The target is a DUF1311 domain-containing protein from Hyphomicrobiales: MRKIARLITPLLLVPLFLGAPTRPAKAQADFDCKAPQTQMAMNVCAGEDYQAADEELNAVWSDLRDARRDSSTWQAILDAQRLWIPFRDAHCNAEAALYEGGSIQPLIRFSCLAHTTRQRTAQLRDLLMQP

The starting binder is a nanobody (VHH): QVQLVESGGGSVQAGGSLRLSCAASGRTSSLKVMAWFRQAPGKERENVAVIIFRHDITYYAESVKGRFTISRDNAKNTVYLQMNSLKPEDTAVYYCAAGTKLKGFPLQPEEYNYWGQGTQVTVSS

Co-folded model of the target and the binder:
């Protein structure tokens, strides 16, 4: 029997924050997203558009948190966001499932994610603009 | 059954603009995609622009990117092609097409279920 003391190694060295996107340098597959010509290029460009939509959301969220985190309304705002994230993912998976087996499926999923995320960003901006 | 009717073709000088319309009627609820194709004399029909109805996803041929815009008015079942900065090489018959199935991109012409009769666009020097 090895008598090694049980050192509790906390697995929490990686902070759970969505605001640390380290994008790799432009990769070997540089697509022209103004006029993608293949399904692969369309899928990649839709993924990049979703990433841009997510970055916009996070920027507005940061402003909203800074404006409201000490208000009595903050918990309700936070609760809504916590419900929205898994809803977005589940809804866009459901839309994509209608195209299962097709090479277009990632395009539909990412386009859904980008669209839904931009709608949410507009809602958060409206909350930020309230007195 | 779906009927497609194009309009808005005509003659214009290079650098000018035209707007094509394609009105869909009949059993339009099954449509998933609409597209513009063009055919110049002696050439094969080529895809110009596509709009996928789910989230209005658009595609453009390289030769028209930045100059042409496809858009949709869902309330009128109408798709538009705004053509700006027209060149003589844009001269062709333009066809509207619509499809009910969407597996992958690009869609071949035979995958489109419905076609309009075409509208002439002529761009003079």
């Amino acid at each position: 029997m090895r008598k090694i003391a049980r050192l509790i190694t906390p697995l929490l060295l990686v902070p759970l924050f969505l605001g640390a996107p380290t994008r790799p340098a432009k990769a070997q597959a540089d697509f022209d997203c103004k006029a993608p010509q293949t399904q692969m290029a369309m899928n990649v460009c839709a993924g990049e558009d979703y990433q841009a939509a997510d970055e916009e959301l996070n920027a507005v969220w940061s402003d909203l948190r800074d404006a409201r985190r000490d208000s009595s309304t903050w918990q309700a705002i936070l609760d809504a966001q916590r419900l929205w994230i898994p809803f977005r993912d589940a809804h866009c998976n459901a839309e994509a499932a209608l195209y299962e087996g097709g090479s277009i499926q990632p395009l539909i999923r990412f386009s859904c994610l980008a669209h839904t995320t931009r709608q949410r960003t507009a809602q958060l901006r409206d909350l930020l603009m309230q007195p | 059954q779906v009927q497609l009717v194009e309009s808005g073709g005509g003659s214009v000088q290079a650098g000018g603009s035209l707007r094509l319309s394609c009105a869909a009627s009949g059993r339009t609820s099954s449509l998933k995609v609409m597209a513009w194709f063009r055919q110049a004399p002696g050439k094969e029909r080529e895809n110009v622009a596509v709009i996928i109805f789910r989230h209005d996803i658009t595609y453009y041929a390289e030769s028209v990117k930045g100059r042409f815009t496809i858009s949709r008015d869902n309330a009128k079942n109408t798709v538009y092609l705004q053509m700006n900065s027209l060149k003589p090489e844009d001269t062709a018959v333009y066809y509207c097409a619509a499809g009910t199935k969407l597996k992958g991109f690009p869609l071949q012409p035979e995958e489109y279920n419905y076609w309009g009769q075409g509208t002439q666009v002529t761009v003079s020097s």

The site combines helical residues with neighboring loops, and numbering runs sequentially along each chain, not by an antibody scheme. In the binder's CDR2, Arg54 and His55 meet target Glu95, while Tyr59 lies against target Pro36 and Gln37. In CDR3, Leu102 rests on target Tyr99 and Ile104, Lys103 hydrogen bonds backbone to backbone with target Ser103 and Ile104, and Phe105 covers target Met42.

All structures and outcomes here come from prediction, and none has been measured. Each variant mutates the current lead, which at first is the starting binder.

The first variant, with arginine in place of Leu102 and proline in place of Gly104, is strongly disfavored by the calculation. No reliable complex emerges. A charge may suit the leucine's hydrophobic patch poorly, or proline may distort CDR3, but the two mutations cannot be separated here.

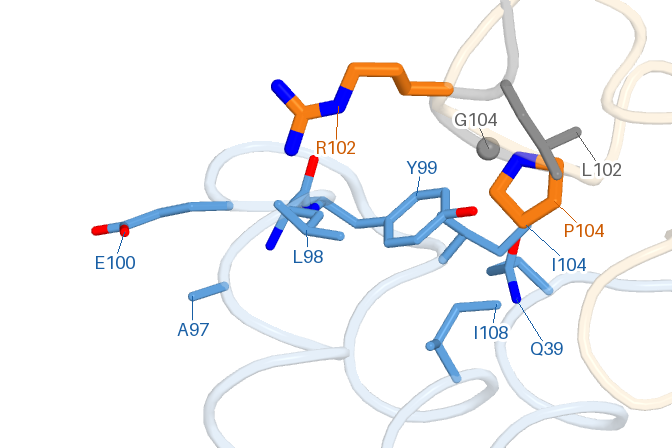
Arginine in place of Leu102 and proline in place of Gly104, overlaid on the earlier pose, with old side chains gray, new ones orange and target residues, including Tyr99 and Ile104, blue. These views use one predicted model apiece and draw its polar contacts as dashes; the text goes by what most predictions agree on, which may be fewer bonds.

The calculation also strongly disfavors tryptophan in place of Leu102 with tyrosine in place of Phe105. Both mutations enlarge side chains that lie against the target, at Tyr99, Ile104 and Met42. Crowding is plausible, though the binder's placement is too uncertain to show it.

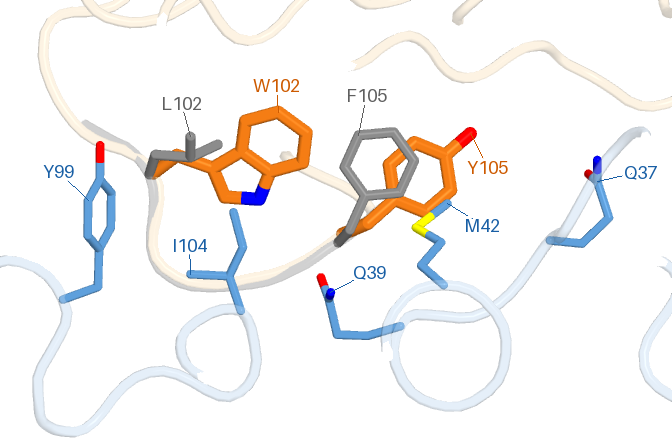
Tryptophan in place of Leu102 and tyrosine in place of Phe105, near target Met42, Tyr99 and Ile104.

Tyrosine in place of both Gly104 and Phe105 is neither favored nor disfavored, so the lead stays. Binder Tyr104 only grazes the target, as glycine does, and Tyr105 keeps the contact with target Met42. This tolerance suggests that tryptophan is the main difficulty in the previous variant.

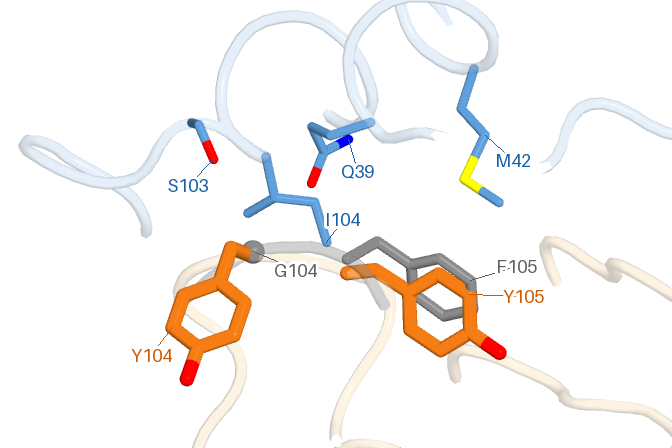
Tyrosine in place of Gly104 and Phe105, with target Gln39, Met42, Ser103 and Ile104.

Proline in place of Ile57, in CDR2, is disfavored. Isoleucine spans target Leu107 and Ser111, whereas proline reaches only the leucine. Its shorter reach or its constrained backbone may account for the loss.

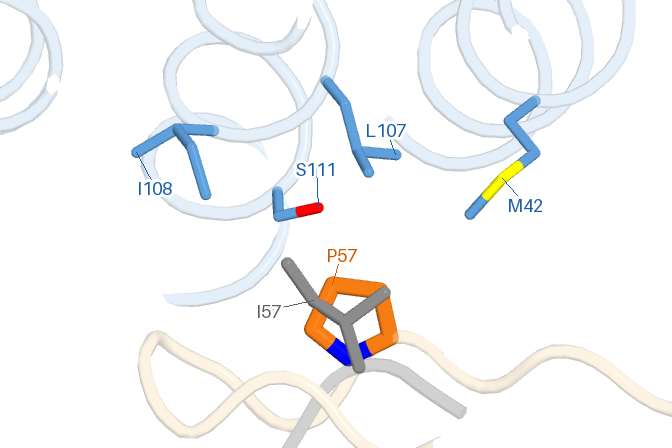
Proline in place of Ile57, beside target Leu107 and Ser111.

With phenylalanine in place of Tyr59, the calculation is indifferent and the lead is kept. Removing the hydroxyl costs a hydrogen bond to target Gln37, but the ring settles against target Pro36, Met42 and Leu107. The ring appears to matter more than the hydroxyl.

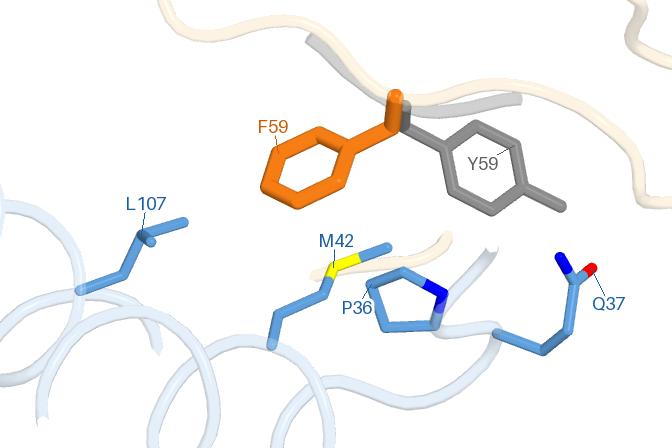
Phenylalanine in place of Tyr59, among target Pro36, Gln37, Met42 and Leu107.

Tyrosine in place of Ile52 is heavily disfavored. This CDR2 isoleucine only brushes target Ile104 and Leu107, yet the variant cannot be docked with confidence. The contacts do not explain this, although a large ring may disturb the loop itself.

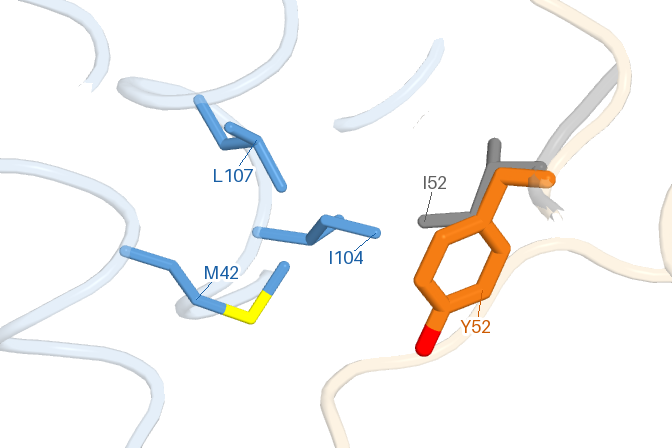
Tyrosine in place of Ile52, near target Met42, Ile104 and Leu107.

Arginine in place of Gly104 comes out level with the lead and is not adopted. Like glycine, it makes only glancing contact with target Gln39, Ser103 and Ile104. There seems to be room for a long side chain, but little for it to grip.

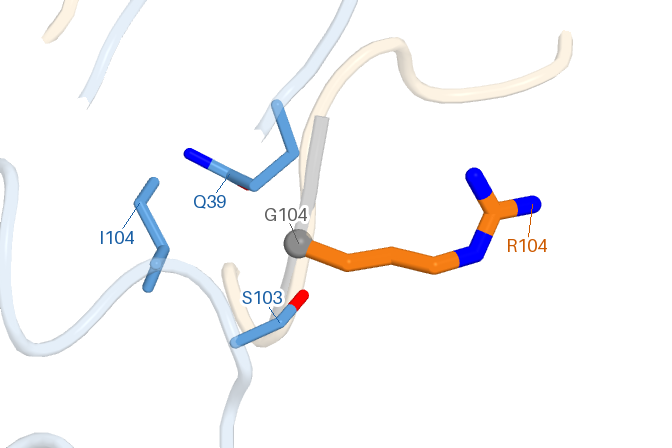
Arginine in place of Gly104, with target Gln39, Ser103 and Ile104.

Pairing tryptophan in place of Leu102 with leucine in place of Phe105 is disfavored by the calculation. No dependable structure shows what becomes of the contacts with target Tyr99, Ile104 and Met42. Both tryptophan variants lose ground, which points toward excess bulk at binder position 102, though neither isolates it.

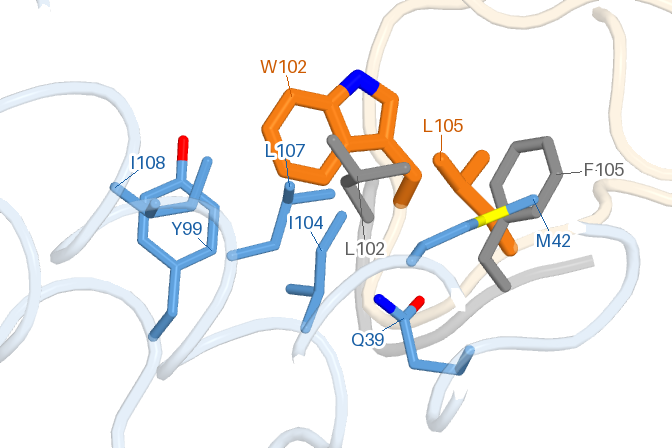
Tryptophan in place of Leu102 and leucine in place of Phe105, near target Met42, Tyr99 and Ile104.

Lysine in place of Ile57 with methionine in place of the binder's Leu107 is favored, and both mutations enter the current lead. Lys57 keeps contact with target Ser111 but leaves target Leu107, and its charge may suit the nearby target Asp49. Met107, in CDR3, has no consistent target contact, like the leucine before it, while binder Phe105 now also reaches target Ile104. Neither mutation can take the credit alone.

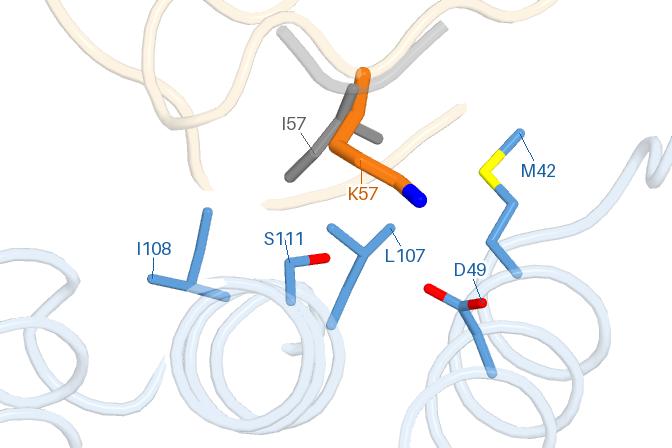
Lysine in place of Ile57, with target Asp49, Leu107 and Ser111.

Next come asparagine in place of Tyr59 and tyrosine in place of Gly104, a pair the calculation strongly disfavors. In the current lead, Tyr59 lies across target Pro36, Met42 and Leu107. Asparagine bonds to the backbone of that proline but packs against only the methionine. Since binder Tyr104 is tolerated in an earlier variant, losing the ring at position 59 is the likelier cause.

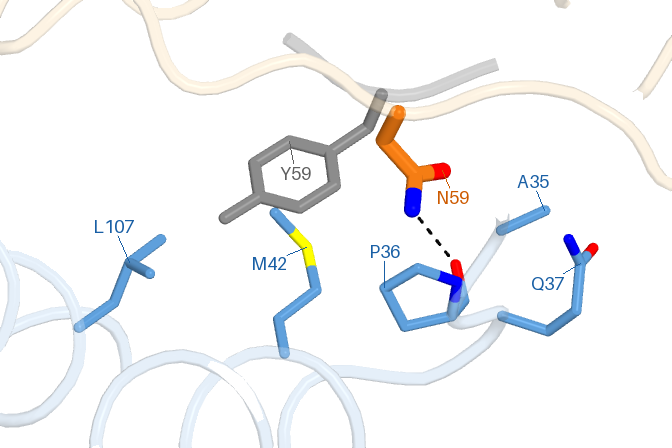
Asparagine in place of Tyr59, among target Pro36, Met42 and Leu107.

The calculation favors asparagine in place of Phe105, and this variant becomes the current lead. Packing against target Met42 and Ile104 gives way to a hydrogen bond with the backbone of target Gln37, while the bond from the binder's backbone to target Gln39 persists. Elsewhere, binder Lys65 and Lys103 gain bonds to the target backbone at Lys34 and Glu100, though Lys65 loses its salt bridge with target Asp32. A small polar residue may let CDR3 seat better.

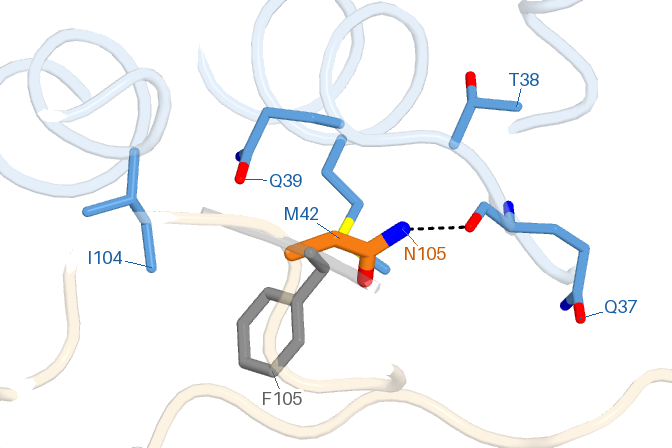
Asparagine in place of Phe105, beside target Gln37, Gln39 and Met42.

Methionine in place of Leu102 together with proline in place of Gly104 is sharply disfavored. As with the earlier Pro104 variant, no trustworthy complex forms. Proline restricts the backbone right beside binder Lys103, and might disrupt its pairing with the target's main chain.

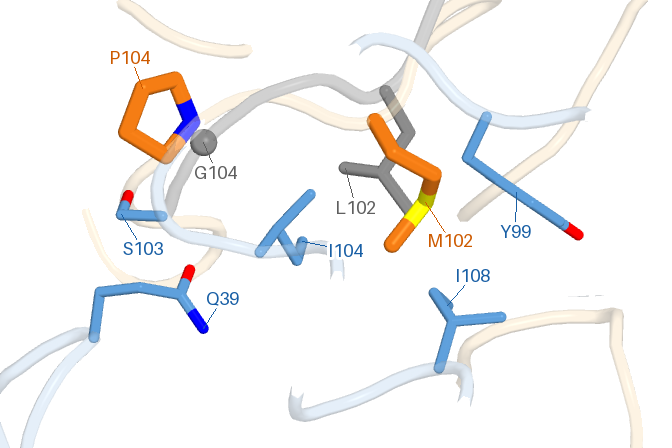
Methionine in place of Leu102 and proline in place of Gly104, near target Tyr99, Ser103 and Ile104.

On its own, methionine in place of Leu102 makes no appreciable difference, and leucine is retained. Methionine, similarly hydrophobic, covers the same target Tyr99 and Ile104. This implicates proline in the preceding result.

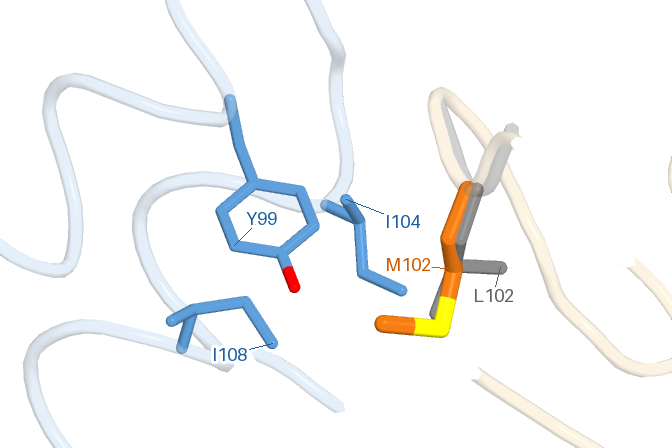
Methionine in place of Leu102, with target Tyr99, Ile104 and Ile108.

Tyrosine in place of Met107 is disfavored by the calculation. In the current lead, this methionine now rests on target Gln37 and Met42. Tyrosine keeps both contacts and adds a hydrogen bond to the backbone of target Pro36, but binder Leu102 loses target Tyr99 and binder Pro106 loses target Ile104. The local gain seems to come at the expense of the rest of CDR3.

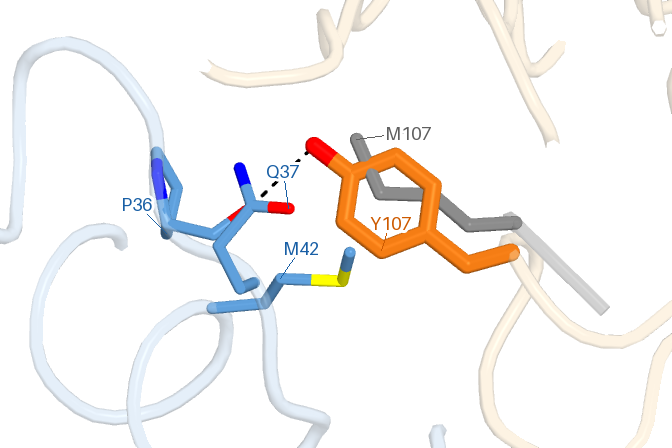
Tyrosine in place of Met107, beside target Pro36, Gln37 and Met42.

With lysine in place of Arg54 and isoleucine in place of Gly104, the design is strongly disfavored. The lead has a salt bridge from Arg54 to target Glu95, whereas the variant has no credible placement. Lysine keeps the charge but may miss arginine's geometry, and the branched isoleucine may strain CDR3. Either could be responsible.

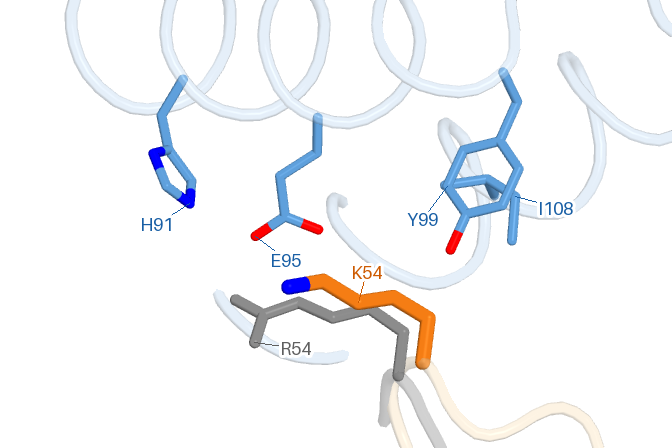
Lysine in place of Arg54, near target Glu95, Tyr99 and Ile108.

Tyrosine in place of His55 is favored and joins the current lead. It preserves the hydrogen bond to target Glu95 and the contacts with target Ser111, Cys112 and His115, and also lies against the glutamate. The larger ring probably fills this helical surface better, even though binder Lys57 loses a salt bridge to target Asp49 and binder Lys32 leaves target Tyr99.

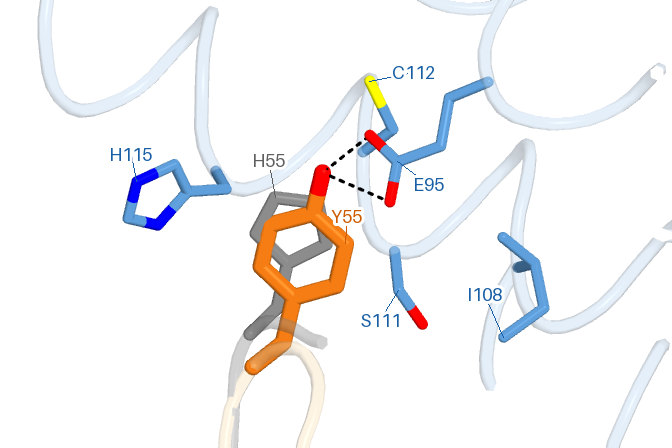
Tyrosine in place of His55, among target Glu95, Ser111, Cys112 and His115.

The calculation shows no preference for arginine in place of Lys103, so lysine stays. Arginine keeps the main-chain pairing and adds contact with target Tyr99 and a bond to the backbone of target Glu100. Binder Leu102 loses that same tyrosine, however, so the changes may cancel.

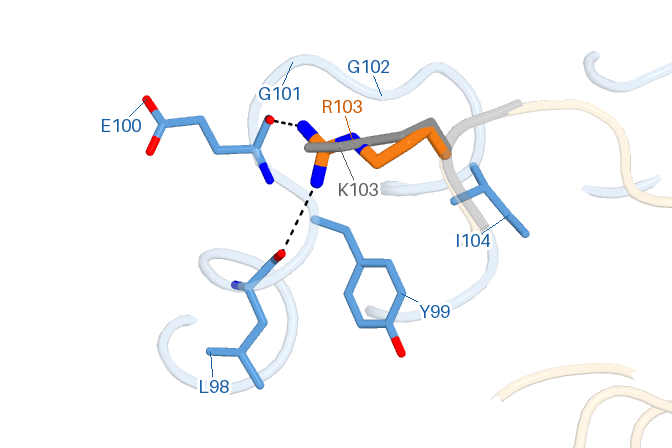
Arginine in place of Lys103, with target Tyr99, Glu100, Gly102 and Ile104.

The best design overall carries Tyr55, Lys57, Asn105 and Met107. It is strongly favored over the start, and its interface is predicted with confidence.

Its sequence is: QVQLVESGGGSVQAGGSLRLSCAASGRTSSLKVMAWFRQAPGKERENVAVIIFRYDKTYYAESVKGRFTISRDNAKNTVYLQMNSLKPEDTAVYYCAAGTKLKGNPMQPEEYNYWGQGTQVTVSS

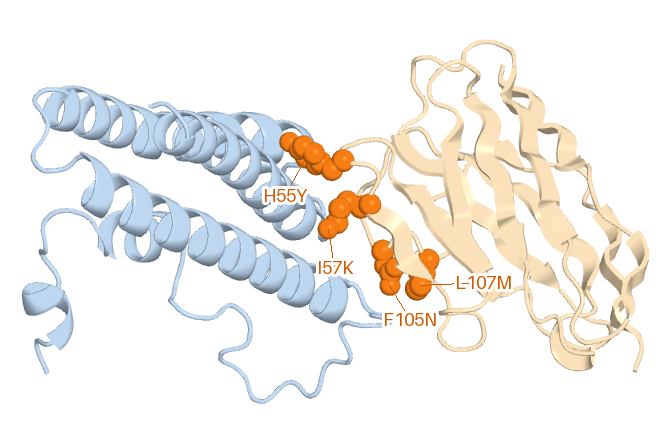
The final complex, with the target pale blue, the binder pale orange and side chains that differ from the start as orange spheres.

Against this target, the predictions favor a CDR2 with Arg54 forming a salt bridge to target Glu95, a hydrogen-bonding tyrosine at 55 to fill the helical surface beside it, and an aromatic ring at 59 over target Pro36, Met42 and Leu107. Binder Lys57 and Met107 are supported as a pair.

In CDR3, they favor a medium-sized hydrophobic side chain at 102, lysine or arginine at 103 with its backbone paired to the target, a small polar asparagine at 105, and flexible methionine over tyrosine at 107. Binder position 104 accepts glycine, arginine or apparently tyrosine, with nothing gained from the larger two.

The predictions argue against proline at binder positions 57 and 104 and tyrosine at 52. Less certainly, because each appears only alongside another mutation, they also argue against tryptophan at 102, asparagine at 59, lysine at 54 and isoleucine at 104.